# Editing a minibinder against a PqqD family chaperone

The target was a lasso peptide biosynthesis PqqD family chaperone from Nostocales.

Target sequence: MPVNISTDYSRIVAAKDQIFSELQGEAVILDIKSGVYYGLNQVGASIWNVIQAPKTVNEIRDALLAEYEVDSQACETDILILLEDLAKNGLIEITNEAAA

Starting binder sequence: DLEFLYIFKYYISGVKIKFKGDDEVEITFSRKISEFIKNEELYRLAKIYALKRLYKLIEVMRKEYGKILDKELKETQKKILKILKKLEN

A model of the two together, with the target as the first chain:
């Protein structure tokens, strides 16, 4: 099922009950409940480290643009694709807060 | 193949790896990676690459969490080796 993520309002954080390890910039996440492993390449691991605290998509994009020389629009699209995969597999929590 | 390695290194990508018993694995590649896997040989190589990377990352995980999870992680590494033996023959 598609996941609704607002680039401005959704806050994304890594779900609890996972452990992960990193080697040479790549990461793997173990979901302890399911016993399933999720491998992340270097950029995916950077996103995972950024969302250890709640972040919006805009904040994730800004963190990656500060670290990598990439196109802003292509970066945002790829972030959303990864976040959809993580959400579908229960690895992130998404909260949508109403604007004040 | 250089194009194959580029796919795994430079895209924002994830790989889901679920073990099914002792000698089977279900590997789901991200949509972007899947678009580049155009034949059975590339699919086999992608699985081998993913499992070899997972083995190494589990070694790191065992050093960090081994007091709690060593038995489970070691068993997963045994499964990886068995599956790799099948894939590389």
């Amino acid at each position: 099922m598609p996941v609704n993520i607002s680039t401005d309002y959704s806050r994304i954080v890594a779900a609890k009950d996972q452990i992960f390890s990193e080697l040479q910039g790549e990461a793997v996440i173990l979901d302890i409940k399911s016993g399933v492993y999720y491998g992340l390449n270097q950029v995916g691991a950077s996103i995972w480290n950024v969302i250890q605290a709640p972040k919006t998509v805009n904040e994730i994009r800004d963190a990656l643009l500060a670290e990598y020389e990439v196109d802003s629009q292509a970066c945002e699209t790829d972030i959303l694709i990864l976040l959809e995969d993580l959400a579908k597999n229960g690895l992130i929590e998404i909260t949508n807060e109403a604007a004040a | 193949d250089l194009e194959f390695l580029y796919i795994f290194k430079y895209y924002i990508s994830g790989v889901k790896i679920k073990f099914k018993g002792d000698d089977e694995v279900e590997i789901t590649f991200s949509r972007k990676i899947s678009e580049f896997i155009k034949n059975e040989e590339l699919y086999r190589l992608a699985k081998i690459y993913a499992l070899k990377r997972l083995y190494k990352l589990i070694e790191v995980m065992r050093k960090e969490y081994g007091k709690i999870l060593d038995k489970e992680l070691k068993e997963t590494q045994k499964k990886i080796l068995k599956i790799l033996k099948k894939l590389e023959n």

All structures and effects on binding were computed rather than measured, resting on a structure prediction model's assessment of the interface.

## The binder's loop, first strand and third helix

The first variant made the edits I12P and L57I. In the binder's loop, I12 rested against target V43, I47, D78 and L82. In its third helix, L57 touched target E22, L23, A27 and V28, and made a backbone hydrogen bond to target S21.

This variant was predicted to bind better and became the template, the design on which further edits were made. P12 kept the same neighbors, while I57 traded the hydrogen bond and target E22 for packing against target S21 and E26. Proline may have stiffened the loop, but neither edit was tested alone.

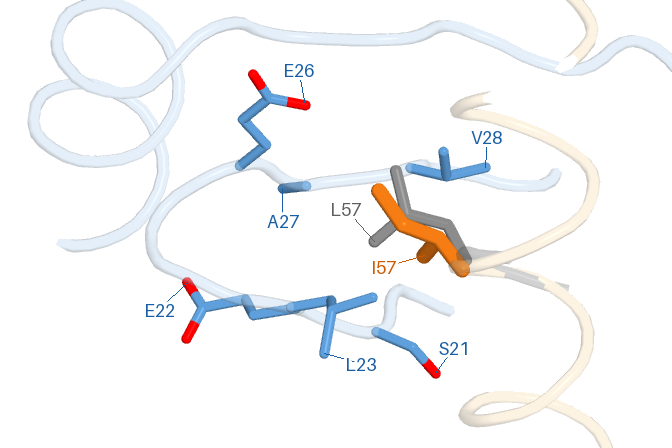
Binder edit L57I, with the old side chain in gray, the new one in orange, and target S21, E22, L23, E26, A27 and V28 in blue. Throughout, dashed lines are the polar contacts of just the one model drawn; the text follows the consensus of the predictions, so the two can differ.

Next came F8R in the loop and V15I in the first strand, where F8 and V15 made backbone hydrogen bonds to target N41 and G39, respectively. The variant ranked level with the template and was not kept. R8 had no lasting partner, but I15 preserved the bond to target G39, suggesting that the F8 contact was dispensable.

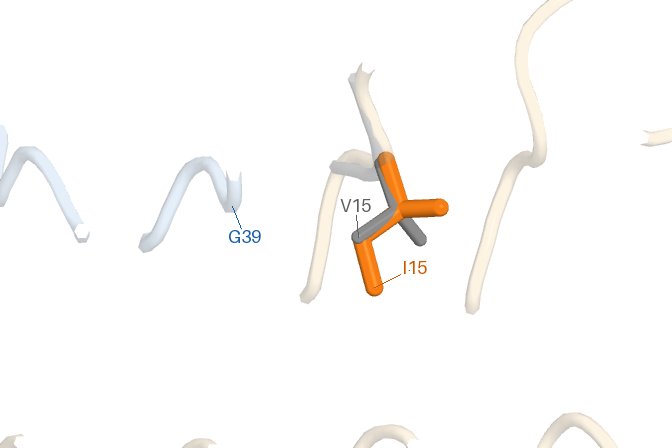
Binder edit V15I beside target G39.

K9Y and F19V replaced a loop lysine that grazed target N41 and V43 and a strand phenylalanine that lay against target Y37. The calculation disfavored the pair, and it was dropped. Y9 still only skimmed the surface, and V19 lost steady contact. Valine was probably too short to reach the target's aromatic ring.

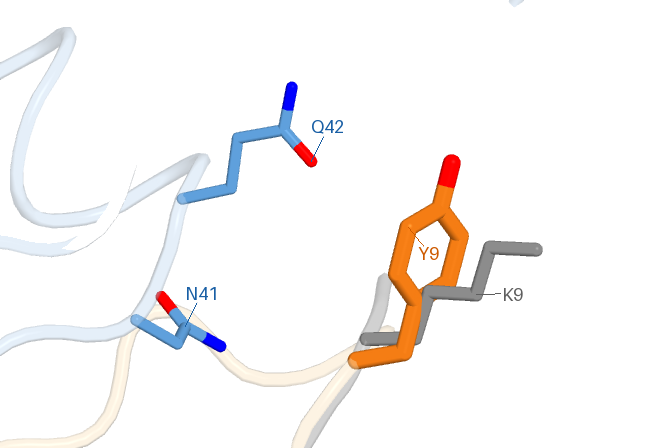
Binder edit K9Y near target N41 and Q42.

Y11W was paired with T76L. Loop residue Y11 touched target D78 and made a backbone hydrogen bond to target N41, while T76, in the third helix, packed against and hydrogen-bonded to target Y37. This variant was expected to be a far weaker binder and was discarded.

W11 had no stable contact, L76 met target L30 instead, and binder I58 and L73 also left target Y37. The bulkier tryptophan, the loss of threonine's hydroxyl, or both may have shifted the binder.

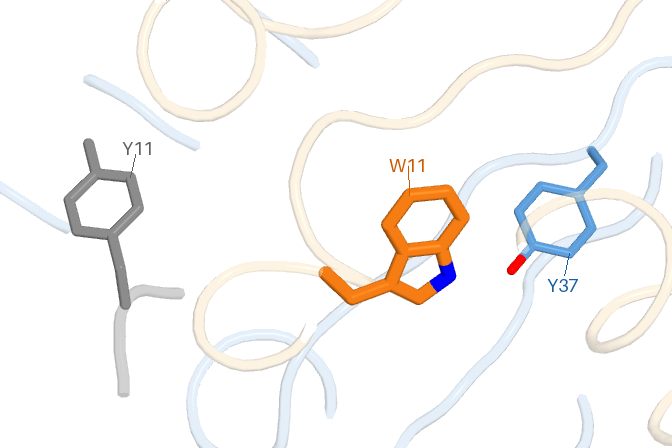
Binder edit Y11W with target Y37, the old binder superimposed on the new pose.

Another variant combined Y11H, at the same loop position, with K16M. Strand residue K16 lay across target V36 and Y38 and hydrogen-bonded to target N89. Predicted binding was about the same, so the template stood. H11 retained the backbone bond to target N41 and hydrogen-bonded to target D78, so a smaller polar ring apparently fitted. M16 kept lysine's packing without its hydrogen bond.

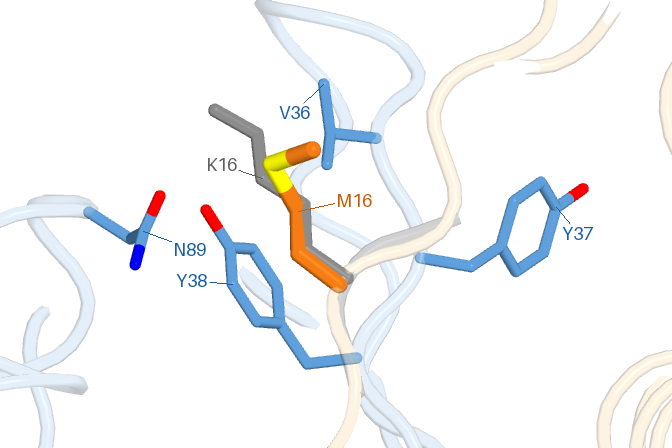
Binder edit K16M with target V36, Y37, Y38 and N89.

R31H and M61T followed. In the second helix, R31 formed a salt bridge with target E84, close to the like-charged target K88. In the third, M61 nestled among target I19, F20, S21, V28 and L30. The variant ranked far lower and was set aside.

H31 only brushed target I81 and D85, and T61 offered just a hydrogen bond to target S21. A short polar residue probably could not cover the largely hydrophobic patch that methionine had filled, although the lost salt bridge may also have mattered.

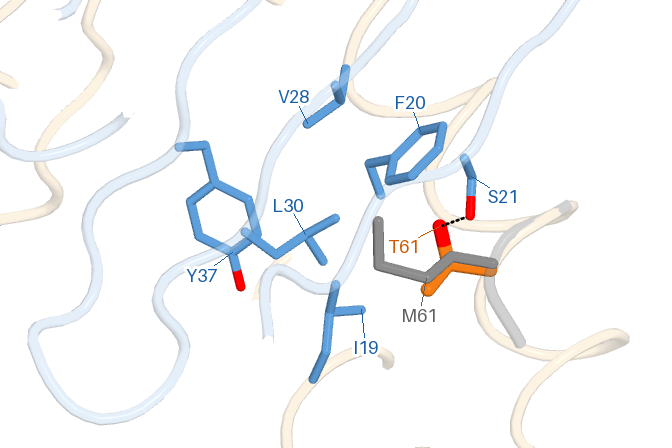
Binder edit M61T among target I19, F20, S21, V28, L30 and Y37.

## The paired strands and their surroundings

G14V and K18R both fell in the first strand. G14 made only glancing contact with target G39, L40 and L82, and K18 leaned on target V36. The calculation favored this variant, which became the template.

V14 reached target Y38, L40, L82, D85 and L86, while R18 stayed on target V36. Valine suits strands and plausibly filled a space that glycine had left empty, though its share was not separated from that of R18.

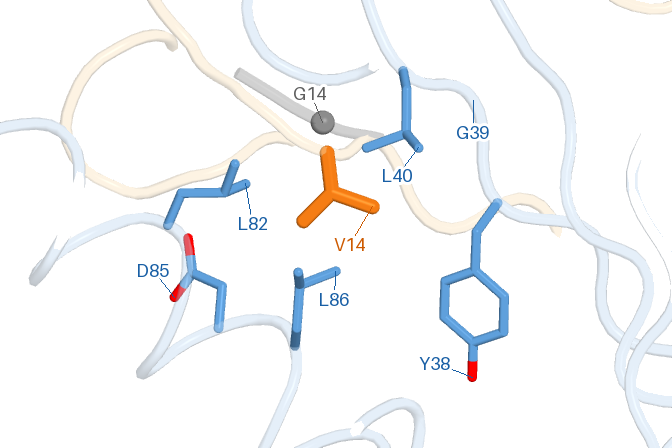
Binder edit G14V with target Y38, G39, L40, L82, D85 and L86.

F8Y and L69F altered the loop residue whose backbone bonded to target N41 and a third-helix leucine at the fringe of target I19 and L30. The variant was comparable by the score, and neither edit was retained. Y8 added a hydrogen bond to target E26, and F69 settled against target I19 and I32, while binder R53 lost packing against target E26 and G39. The gains and losses may have cancelled.

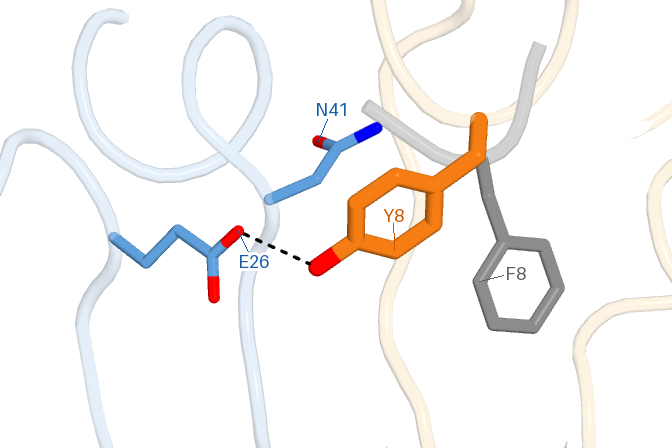
Binder edit F8Y near target E26 and N41.

## Around target D78 and N41

K32R and I33D changed neighbors in the second helix, neither of which held a steady target contact in the template. The variant was superior by the score, and both edits were carried forward.

R32 formed a salt bridge with target D78, as K32 had in the starting design, and binder S13 gained a backbone-to-backbone hydrogen bond with target N41. Arginine's longer reach and broad charged tip may have suited the carboxylate. D33 found no partner, but an indirect contribution remained possible.

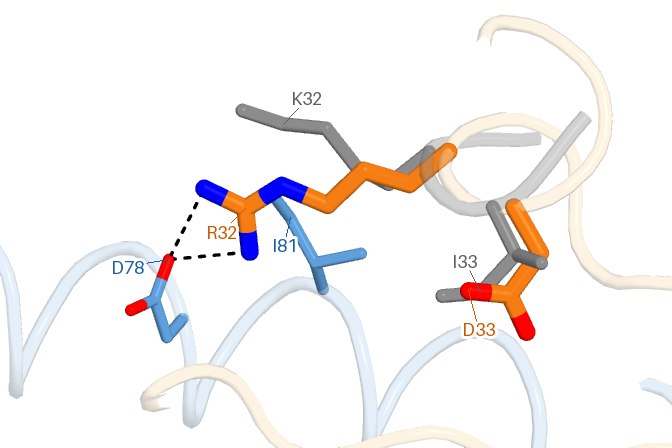
Binder edits K32R and I33D with target D78 and I81.

S13L and R32F then replaced the loop serine bonded to target N41 and the arginine paired with target D78. This variant was predicted to bind worse and was not adopted. L13 lost the backbone bonds, F32 had no steady contact, and binder V14 slipped off target L82. Phenylalanine could not form the salt bridge, and leucine's bulk may have displaced the loop.

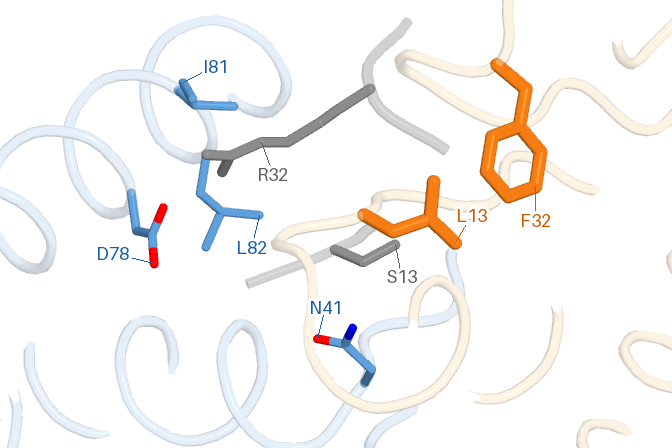
Binder edits S13L and R32F with target N41, D78, I81 and L82.

## Across the target's sheet and its edges

K16M was tried with R53N. K16 still touched target V36, Y38 and N89, while R53, in the third helix, formed a salt bridge with target E26 and a hydrogen bond to the backbone of target L23. The calculation had no clear preference, leaving the template in place. M16 again kept its packing, and N53 hydrogen-bonded to target E26, so neither positive charge seemed essential.

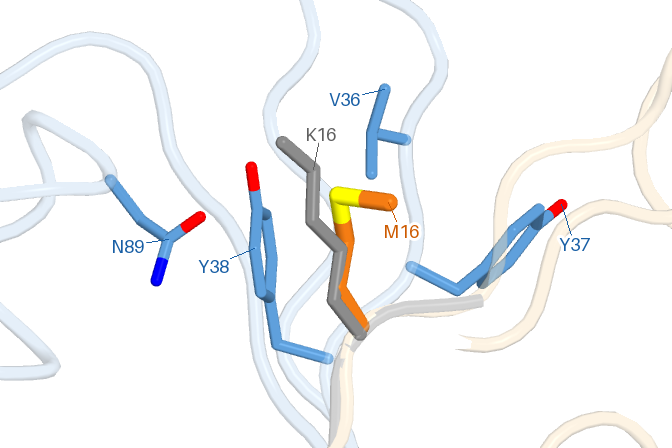
Binder edit K16M beside target V36, Y37, Y38 and N89.

In the third helix, L54I and K56D replaced a leucine lying on target V28 and Y37 and a lysine that scarcely reached target L23. The ranking hardly moved, and the edits were left behind. I54 held target V28 but lost Y37, while D56 remained peripheral. Another aliphatic side chain apparently sufficed at position 54.

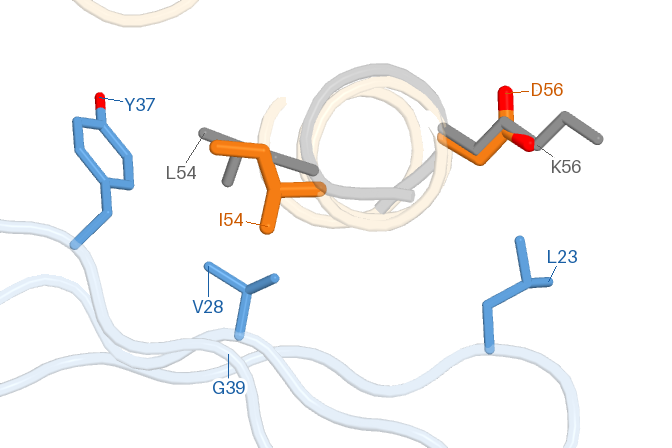
Binder edits L54I and K56D with target L23, V28, Y37 and G39.

S13I and K16S revisited the serine bonded to target N41 and the lysine spanning target V36, Y38 and N89. The variant was inferior by the score and was dropped.

Like leucine before it, I13 lost the backbone bonds. S16 touched only target Y38, and the bridge from binder R32 to target D78 disappeared. The repeated pattern suggested that position 13 had little room for a bulky side chain, though each test included a second edit.

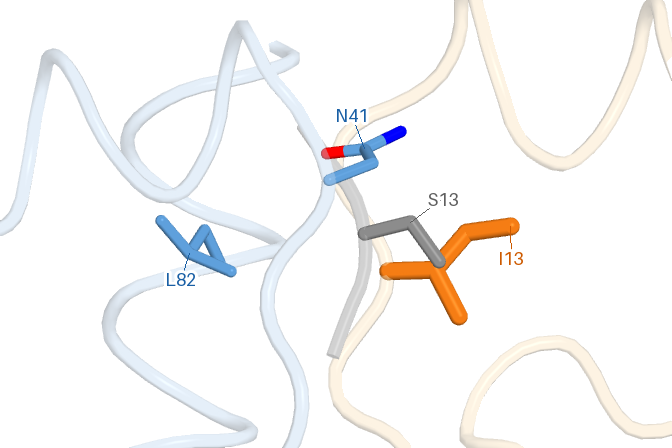
Binder edit S13I near target N41 and L82.

Y49H and K56F changed third-helix residues that lightly brushed target E26 and L23, respectively. The variant was expected to bind about as well as the template, which was retained. H49 had no lasting contact, and F56 still only grazed target L23. Both positions probably lay too far out to matter much.

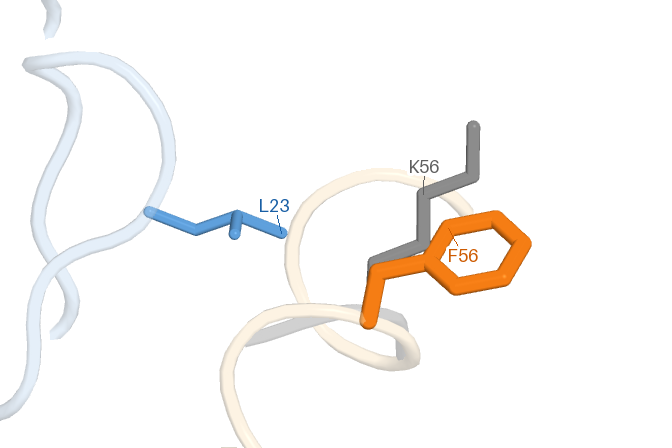
Binder edit K56F beside target L23.

Y10K came with I57L, a return to the starting residue. Loop residue Y10 touched target V70, and I57 lay against target S21, L23, E26, A27 and V28. The variant ranked about equally and was not taken up.

K10 lost the contact, while L57 covered target E22, L23, A27 and V28. Leucine and isoleucine thus seemed interchangeable here, hinting, without proving, that I12P had mattered more in the first variant.

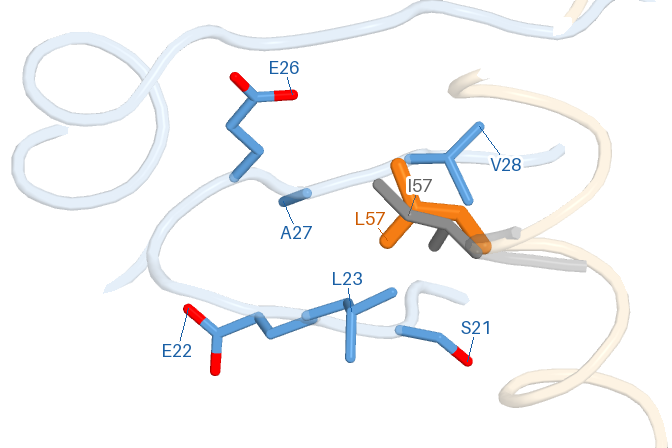
Binder edit I57L with target S21, E22, L23, E26, A27 and V28.

R18F and K56W put aromatic rings where R18 had rested on target V36 and K56 had skirted target L23. Predicted binding was essentially unchanged, and the template stayed. F18 still touched target V36, and W56 remained marginal, so the rings apparently found little extra surface to bury. Binder K16 lost its bond to target N89, again at no evident cost.

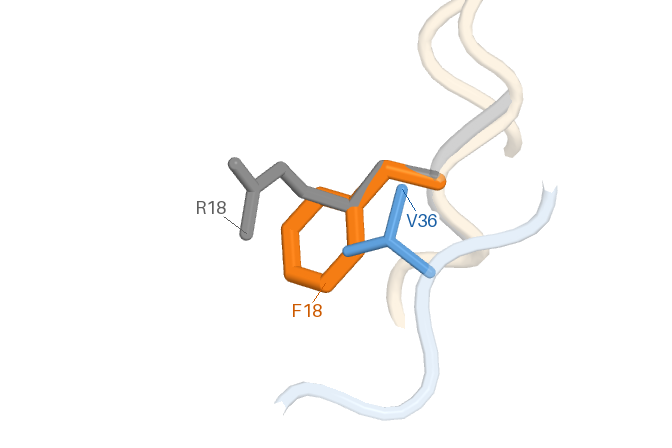
Binder edit R18F beside target V36.

## The interface as a whole

The best design carried I12P, G14V, K18R, K32R, I33D and L57I. It ranked far higher than the starting binder, and its interface was predicted with confidence.

Final binder sequence: DLEFLYIFKYYPSVVKIRFKGDDEVEITFSRRDSEFIKNEELYRLAKIYALKRLYKIIEVMRKEYGKILDKELKETQKKILKILKKLEN

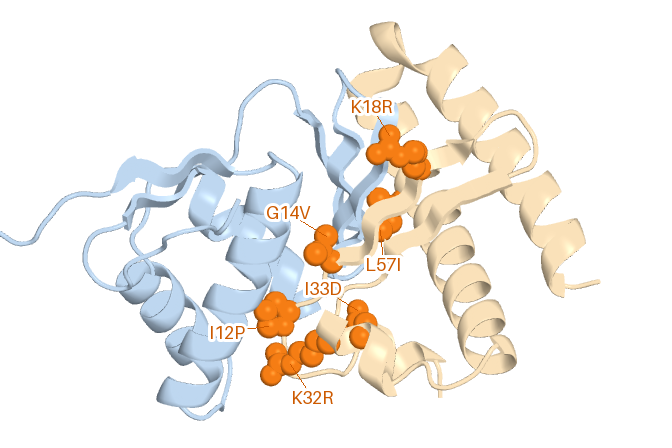
The final complex, with the target in pale blue, the binder in pale orange, and side chains that differ from the start as orange spheres.

The predictions favored a binder whose backbone paired with the target's, through binder S13, V15 and I17 to target N41, G39 and Y37, respectively. Around that pairing they favored tyrosine or histidine at binder position 11, proline at 12, a small serine at 13, valine at 14 between the target's strand and helix, and arginine at 32 facing target D78.

On the target's sheet, they favored broad hydrophobic cover: a long side chain at binder position 16, leucine or isoleucine at 54 and 57, and methionine at 61, with binder F19 and the hydroxyl-bearing T76 meeting target Y37. Binder positions 8, 10, 18, 49, 53 and 56 tolerated changes in chemistry.

Because the edits came in pairs, the preferences at single positions remained inferences. Within that limit, the predictions argued against tryptophan at binder position 11, bulky residues at 13, phenylalanine at 32, leucine at 76, and short side chains at 16, 19 or 61.